# Side-chain swaps in an antibody Fv against a Bacillales protein

The target was a putative sugar diacid recognition domain-containing protein from Bacillales.

Target sequence: MHITEELAYPIIEKLKTIVHYNINIMNESGVIVASTDSTRINQVHEGALYVLKQKSSLIIFENDLDKYHGSKEGINLPIEFMGEIIGVVGVTGSPWNWISL

Starting Fv, numbered sequentially along each chain: VH: EVQLVESGGGLVQPGGSLRLSCAASGFTFSDRSMNWVRQAPGKGLEWVSYIKKDGSKTYYADSVKGRFTISRDNAKNSLYLQMNSLRAEDTAVYYCARFKPIGILPPGDIDKDYWGQGTLVTVSS VL: DIVMTQSPLSLPVTPGEPASISCRSSQSSSEGGVSLYVDWYLQKPGQSPQLLIYLTVLEESGVPDRFSGSGSGTDFTLKISRVEAEDVGVYYCMQSENLYTFGQGTRLEIK

Here is the predicted structure of the unmutated complex.
């Protein structure tokens, strides 16, 4: 099963009712196929590459080290179907806000 | 092509001072944070200092804190390390480094990790 | 401060054989609770260090496929599936979540 725009945008629309941050959906190659920021479509997200390869989440915290280029703090989670990781969902925003909820 | 060229190394007595320079080219210097890393002869790598892309924040390894000052001149594409109160254990090759960022990959050229060739500082009586 | 401990410190290998280098951190997370990720560098004789692996598992562009990284928590590993003569040098792990800290290095040599 592959994550496409047709599958991804319903996920974004549902998540937008819960959170008020930018959302990215990446396919099994780490490519952004859907986003609340249309300028990011078709770009590779290195956080997604990490999630796909490690099969675990990635939490990005903002810091003073200018470590993150084009990427913002937030959380990236695997999207699973039938025990397989088929993509990644990323939500931009302070991870401390997510953890404390 | 990206280039980082260090200069200003040399022989200095304990308690002395030196100023290292790093000339950057081939990228937008003001968009990138920069680091100094050193390597004593026959030893491993030791991170020394960091400066944010706009110069607003600096950090230092405990071993150099209070003695070294990192700075940058974005108009001149130059990074500096002022080294005061030098000690024998500061003897090392000093590298200017631009560490790879993590994020959404831009079209075209990929941001890479780059290190200069290093400049040797010898602190000896 | 986070201490990064490498093993072995010296690694003689026969060309064509696999090699494995371990890096262990003194903490599983940075001071702010951020999980640790490591980068792996190679310093070939007479050269400046070059990045091989970042974010524990991602390969820098131009790095041969025989290099791979893995690990989580406090234990991280760099593997070379088939060592070549050009792989000779000193390998360093580095944590980058709480400033920067290098391991002490692993010297890979052809025997």
């Amino acid at each position: 099963m592959h994550i496409t725009e047709e599958l991804a945008y319903p996920i974004i629309e549902k998540l937008k009712t819960i959170v008020h941050y930018n959302i990215n959906i990446m396919n099994e190659s780490g490519v952004i196929v859907a986003s609340t920021d249309s300028t990011r479509i078709n770009q590779v997200h290195e956080g997604a590459l990490y999630v796909l390869k490690q099969k675990s989440s990635l939490i990005i915290f903002e810091n003073d080290l200018d470590k993150y280029h084009g990427s913002k703090e937030g959380i990236n989670l695997p999207i699973e179907f039938m025990g397989e990781i088929i993509g990644v969902v990323g939500v931009t925003g302070s991870p401390w806000n997510w953890i404390s909820l | 092509e990206v280039q980082l060229v260090e200069s200003g190394g040399g022989l200095v007595q304990p308690g002395g001072s030196l100023r290292l320079s790093c000339a950057a080219s081939g990228f937008t210097f003001s968009d990138r944070s920069m680091n100094w890393v050193r390597q004593a002869p026959g030893k491993g790598l030791e991170w020394v200092s960091y400066i944010k892309k706009d110069g607003s924040k600096t950090y230092y390894a405990d071993s150099v804190k209070g003695r070294f000052t990192i700075s940058r001149d974005n108009a001149k594409n130059s990074l500096y390390l002022q080294m005061n109160s030098l000690r024998a254990e500061d003897t090392a090759v000093y590298y200017c480094a631009r560490f790879k960022p993590i994020g959404i990959l831009p079209p075209g050229d990929i941001d890479k990790d780059y290190w200069g060739q290093g400049t040797l500082v010898t602190v000896s009586s | 401060d986070i201490v990064m401990t490498q093993s072995p410190l010296s690694l003689p290998v026969t060309p064509g054989e696999p090699a494995s280098i371990s890096c262990r951190s003194s903490q599983s997370s940075s001071e702010g609770g951020v999980s640790l990720y490591v980068d792996w560098y190679l310093q070939k004789p007479g050269q400046s260090p070059q990045l091989l692996i970042y974010l524990t598992v991602l390969e820098e562009s131009g790095v041969p496929d025989r290099f791979s990284g893995s690990g989580s928590g406090t234990d991280f590993t760099l593997k070379i599936s088939r060592v070549e003569a050009e792989d000779v040098g000193v390998y360093y792990c580095m944590q980058s979540e709480n400033l920067y800290t290098f391991g002490q290095g692993t010297r890979l040599e052809i025997k």

All structures and binding effects were computed rather than measured, and are best read as plausible estimates.

## 1. Heavy P101E + light Y37H

In terms of predicted binding, heavy P101E + light Y37H improved on the starting Fv and became the working design. In CDR-H3, Glu101 kept proline's contact with target His69 and added a hydrogen bond to it. In CDR-L1, the smaller His37 still lay against target Tyr50 but no longer reached Leu58. The new bond may have outweighed the losses, which included heavy Lys53's contacts with target Asp66, although neither swap was tested alone.

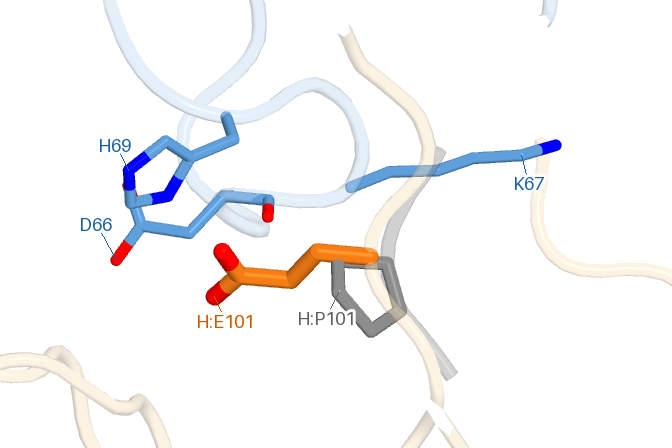
Heavy P101E (old side chain gray, new orange) with target Asp66, Lys67 and His69 (blue). Throughout, dashed lines are the polar contacts of just the one model drawn; the text counts only contacts that most of the models share.

## 2. Light E59Y + S96K

Grafting light E59Y + S96K onto the working design greatly loosened its modelled grip. Light position 59 only grazed target Lys53 either way. In CDR-L3, Ser96 had hydrogen-bonded to target Lys67, whereas Lys96 found no stable partner, possibly because the positive charges repelled. The Fv shifted, and heavy Tyr50 lost its bonds to the backbone of target Asp64 and Leu65.

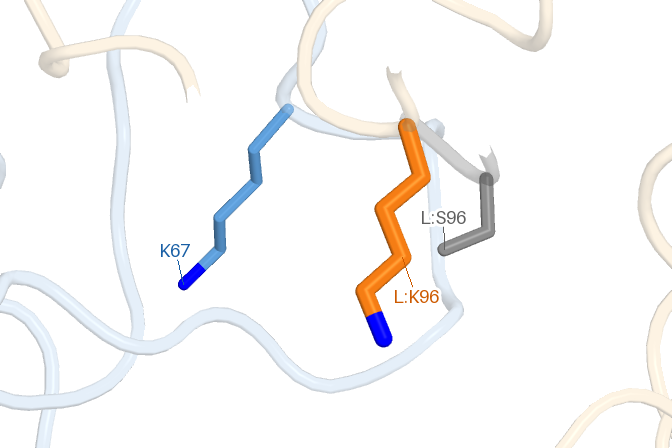
Light S96K with target Lys67.

## 3. Heavy E101W + light S96E

With heavy E101W + light S96E installed, the Fv was predicted to bind about equally well, and the swaps were not kept. Heavy Trp101 traded the hydrogen bond to target His69 for added packing against Tyr68, and light Glu96 formed a salt bridge with target Lys67. Heavy Tyr50 and Lys52 lost polar contacts with target Asp66, so gains and losses may have cancelled.

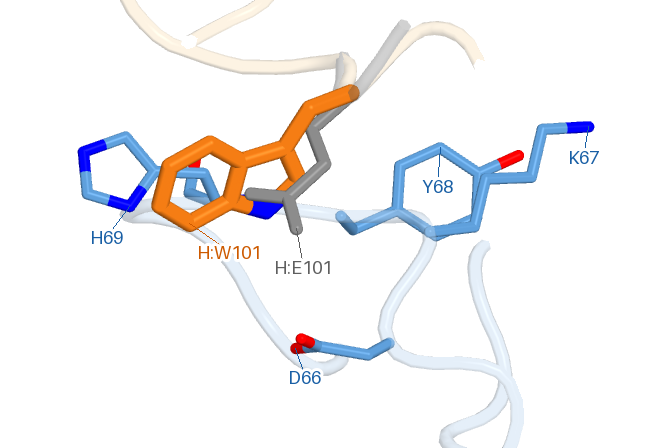
Heavy E101W with target Asp66, Lys67, Tyr68 and His69.

## 4. Heavy E101R + L105R

Here heavy E101R + L105R raised predicted binding, and both swaps were carried forward. Heavy Arg101 formed a salt bridge with target Asp66, which heavy Lys52 relinquished, and rested against target Tyr68 and His69. Heavy Arg105 kept the backbone bond to target Val44 and paired with Glu46, which leucine had merely touched. Placing positive CDR-H3 side chains beside these acidic residues plausibly accounted for the gain.

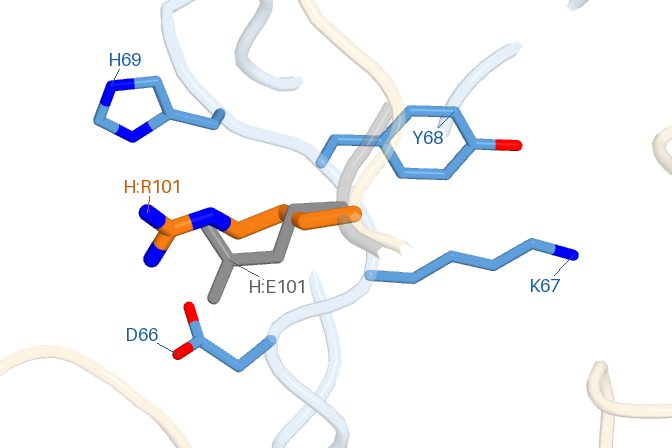
Heavy E101R with target Asp66, Lys67, Tyr68 and His69.

## 5. Heavy R101V + I104V

Heavy R101V + I104V was flagged as roughly neutral for predicted affinity and was not adopted. Heavy Val101 still met target Tyr68 and His69, while the salt bridge to Asp66 returned to heavy Lys52, perhaps in compensation. The shorter heavy Val104 no longer reached target Ile32 or Arg40 but preserved the backbone bond to His69 and contact with Gln43 and His45.

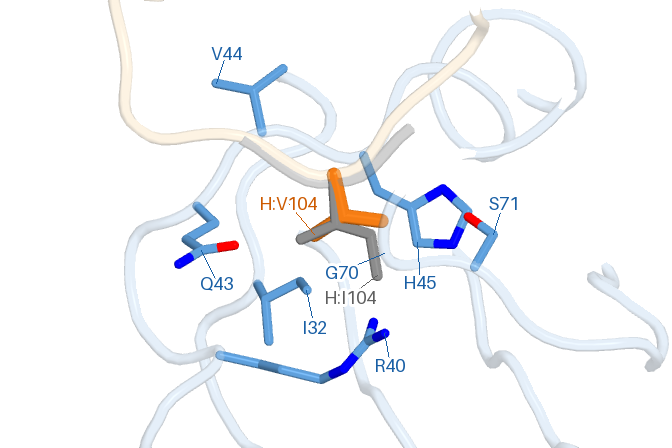
Heavy I104V with target Ile32, Arg40, Gln43, His45 and Gly70.

## 6. Heavy P107H + light G33L

In terms of computed binding, heavy P107H + light G33L was neither a gain nor a loss, and the working design stood. Heavy Pro107 had rested on target Val44, which histidine only brushed. In CDR-L1, Leu33 reached target Ile99, where glycine had made no lasting contact. One peripheral contact seemed to have replaced another.

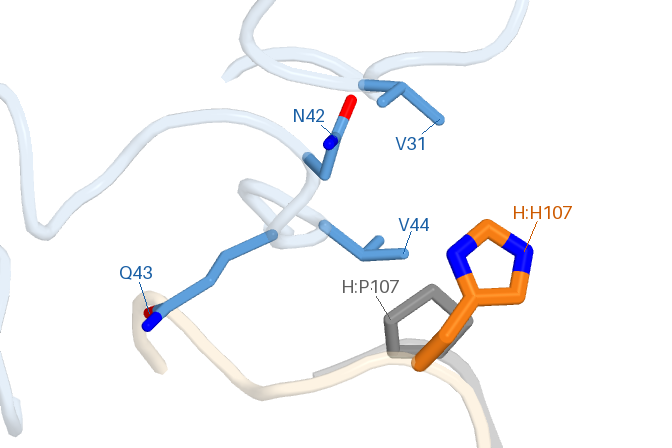
Heavy P107H with target Val31, Asn42, Gln43 and Val44.

## 7. Heavy G103H + light H37W

Adding heavy G103H + light H37W to the working design weakened its predicted hold. Heavy His103 retained the backbone bonds to target Glu46 and gained contact with His69, while light Trp37 extended beyond target Tyr50 to Leu58 and Tyr68. However, target Lys67 lost its salt bridge with light Glu97 and its contact with heavy Ile102. The larger rings may have disturbed their neighbours.

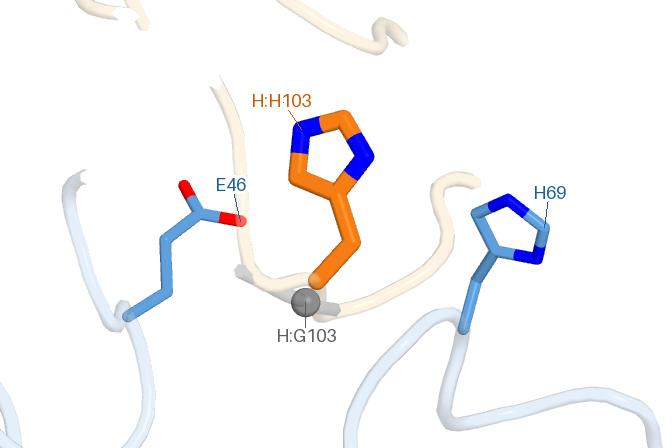
Heavy G103H with target Glu46 and His69.

## 8. Heavy Y50D + K57G

With heavy Y50D + K57G installed in CDR-H2, the Fv was expected to be an inferior binder. Heavy Tyr50 had lain against target Asp64 and Leu65 and hydrogen-bonded to their backbone, whereas aspartate scarcely reached Leu65. Glycine removed heavy Lys57's contact with target Asp64. Shorter side chains and a more negative charge probably both suited this acidic loop poorly.

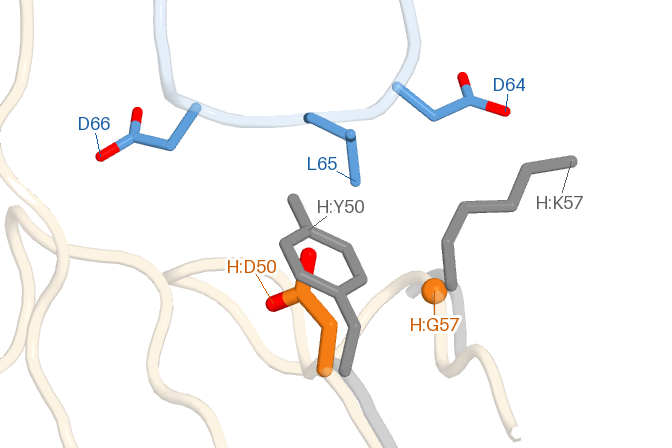
Heavy Y50D + K57G with target Asp64, Leu65 and Asp66.

## 9. Heavy K52L + G103D

Here heavy K52L + G103D sharply lowered predicted binding. Leucine abolished the salt bridge between CDR-H2 Lys52 and target Asp64. Heavy Asp103 kept the backbone bonds to target Glu46 and touched His69, while heavy Ile104 lost contact with target Ile32. The missing charge pair offered one explanation, but its cost could not be separated from that of the aspartate.

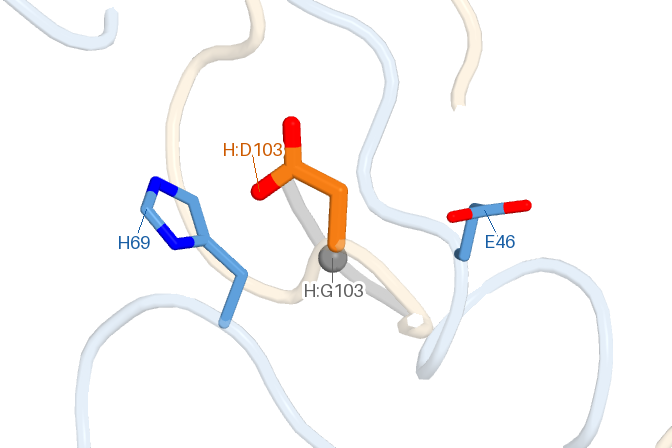
Heavy G103D with target Glu46 and His69.

## 10. Heavy K57A + light H37Y

Heavy K57A + light H37Y was flagged for a large loss of predicted affinity. Heavy Ala57 fell short of target Asp64, while the restored light Tyr37 regained target Leu58. In CDR-H3, Arg101 lost its salt bridge to target Asp66, and Ile102 its backbone bond to target His69. The penalty may therefore have arisen partly away from the swapped positions.

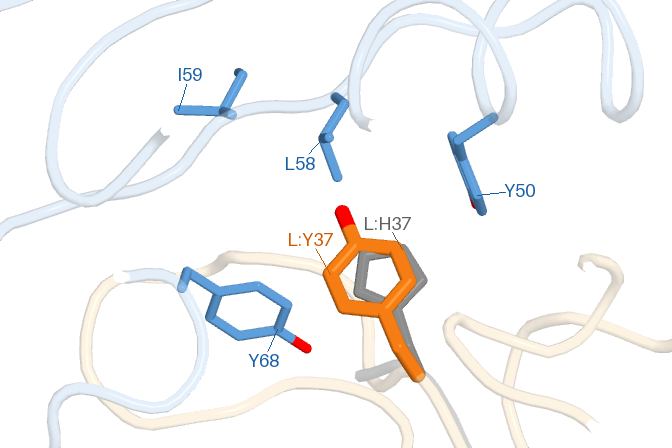
Light H37Y with target Tyr50, Leu58, Ile59 and Tyr68.

## 11. Heavy I102V + G103E

In terms of modelled binding, heavy I102V + G103E was a step forward and became the working design. Heavy Val102 kept the backbone bonds to target Lys67 and His69 and added contact with Glu46. Heavy Glu103 stayed bonded through its backbone to target Glu46 and leaned on His69, and heavy Arg105 gained packing against target Val44. Yet the new carboxylate lay near that of target Glu46, and heavy Ile104 withdrew from target Ile32 and Arg40. The contacts did not fully explain the gain.

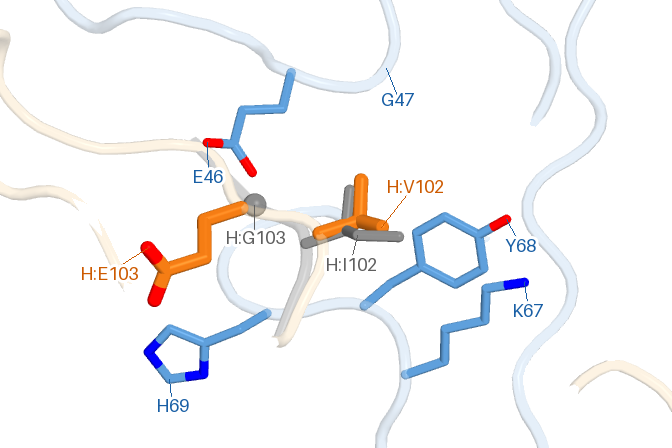
Heavy I102V + G103E with target Glu46, Gly47, Lys67, Tyr68 and His69.

## 12. Heavy E103G + R105I

Grafting heavy E103G + R105I onto the working design loosened its computed grip. Heavy Gly103 gave up contact with target His69. Heavy Ile105 kept the backbone bond to target Val44 but could not form a salt bridge with Glu46. Heavy Ile104 regained target Ile32 and Arg40, apparently too little to offset these losses.

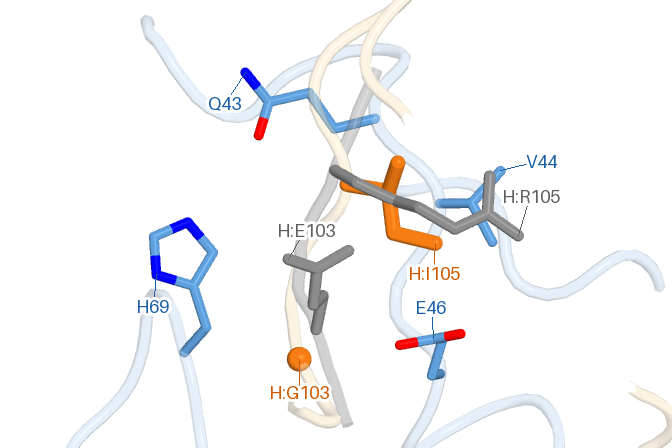
Heavy E103G + R105I with target Gln43, Val44, Glu46 and His69.

## 13. Heavy E103D + light S96A

With heavy E103D + light S96A in place, the Fv was predicted to be a far poorer binder. The shorter heavy Asp103 no longer rested on target His69, and heavy Ile104 lost its backbone bond to that residue. Light Ala96 touched target Lys67 but lacked serine's hydrogen-bonding hydroxyl. These losses presumably outweighed a new salt bridge between light Asp39 and target Lys67.

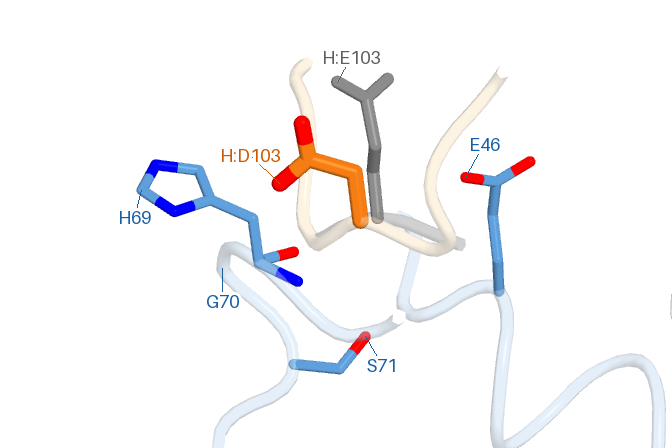
Heavy E103D with target Glu46, His69, Gly70 and Ser71.

## 14. Heavy R101S + E103G

Here heavy R101S + E103G lowered expected binding. Heavy Arg101 had been lying against target His69 and hydrogen-bonding to it, whereas the small serine only skimmed the surface. Heavy Gly103 removed further contact with the same histidine. Leaving this ring less covered may have caused the decline.

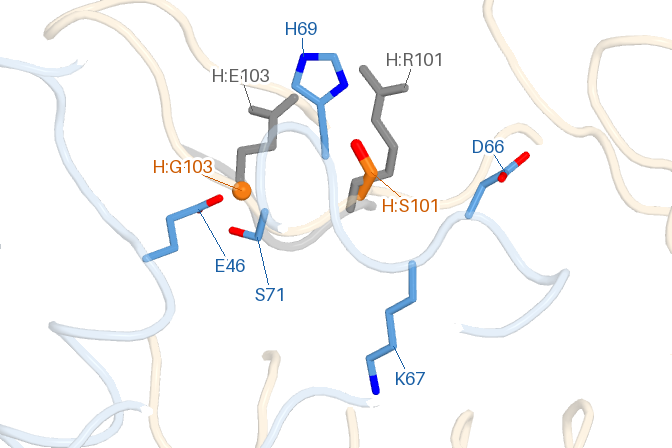
Heavy R101S + E103G with target Glu46, Asp66, Lys67, His69 and Ser71.

## 15. Heavy Y59K + light L58Y

Heavy Y59K + light L58Y was flagged for a steep fall in predicted affinity. In CDR-H2, Tyr59 had touched and hydrogen-bonded to target Asp64, and in CDR-L2, Leu58 had fitted against Leu49 and Tyr50 of a target helix. The altered Fv could not be placed reliably on the target, so no new contacts were available to explain the result.

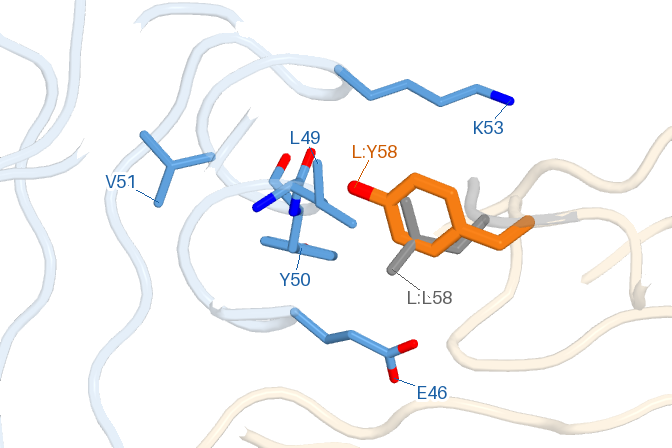
Light L58Y with target Glu46, Leu49, Tyr50, Val51 and Lys53.

## Final design

Design 11 was the best overall, differing from the start by heavy P101R + I102V + G103E + L105R and light Y37H. Its predicted binding was far better than that of the starting Fv, and its interface was modelled with confidence.

Final sequence: VH: EVQLVESGGGLVQPGGSLRLSCAASGFTFSDRSMNWVRQAPGKGLEWVSYIKKDGSKTYYADSVKGRFTISRDNAKNSLYLQMNSLRAEDTAVYYCARFKRVEIRPPGDIDKDYWGQGTLVTVSS VL: DIVMTQSPLSLPVTPGEPASISCRSSQSSSEGGVSLHVDWYLQKPGQSPQLLIYLTVLEESGVPDRFSGSGSGTDFTLKISRVEAEDVGVYYCMQSENLYTFGQGTRLEIK

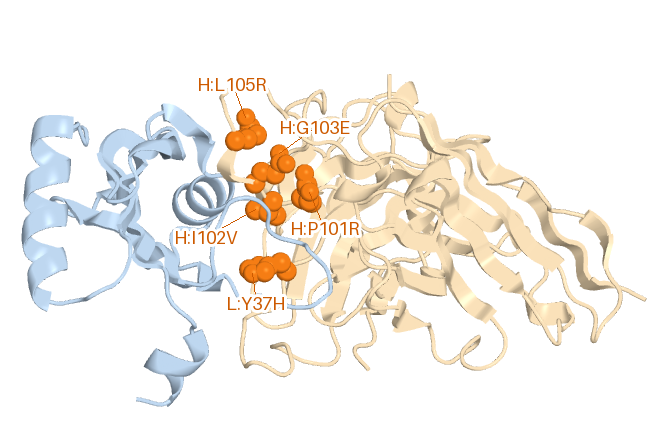
The final complex, with the target pale blue, the Fv pale orange and side chains differing from the start as orange spheres.

## What the predictions favored

CDR-H3 carried the centre of the interface, with the backbone of heavy positions 102 to 105 bonded to target Val44, Glu46, Lys67 and His69. Because swaps always came in pairs, the side-chain preferences around this anchor remained inferences.

The predictions favored positive and hydrogen-bonding groups facing the target's acids: heavy Lys100 and Arg105 at Glu46, and heavy Tyr50, Lys52, Lys57 and Tyr59 around Asp64 and Asp66. Heavy position 101 appeared to need a side chain that packed against target His69, with arginine retained and tryptophan and valine tolerated in their pairings. Branched hydrophobic residues suited heavy positions 102 and 104, and glutamate suited 103 alongside Val102. On the light chain, the best design placed His37 and Leu58 against target Tyr50, and Ser96 and Glu97 at target Lys67.

The predictions disfavored designs that replaced the CDR-H2 tyrosines or lysines at the acidic loop, or put aspartate or histidine at heavy 103, serine at heavy 101 or isoleucine at heavy 105. The same held for larger rings at light 37 or 58 and for lysine or alanine at light 96. Extra packing seemed a poor exchange for established backbone bonds and salt bridges.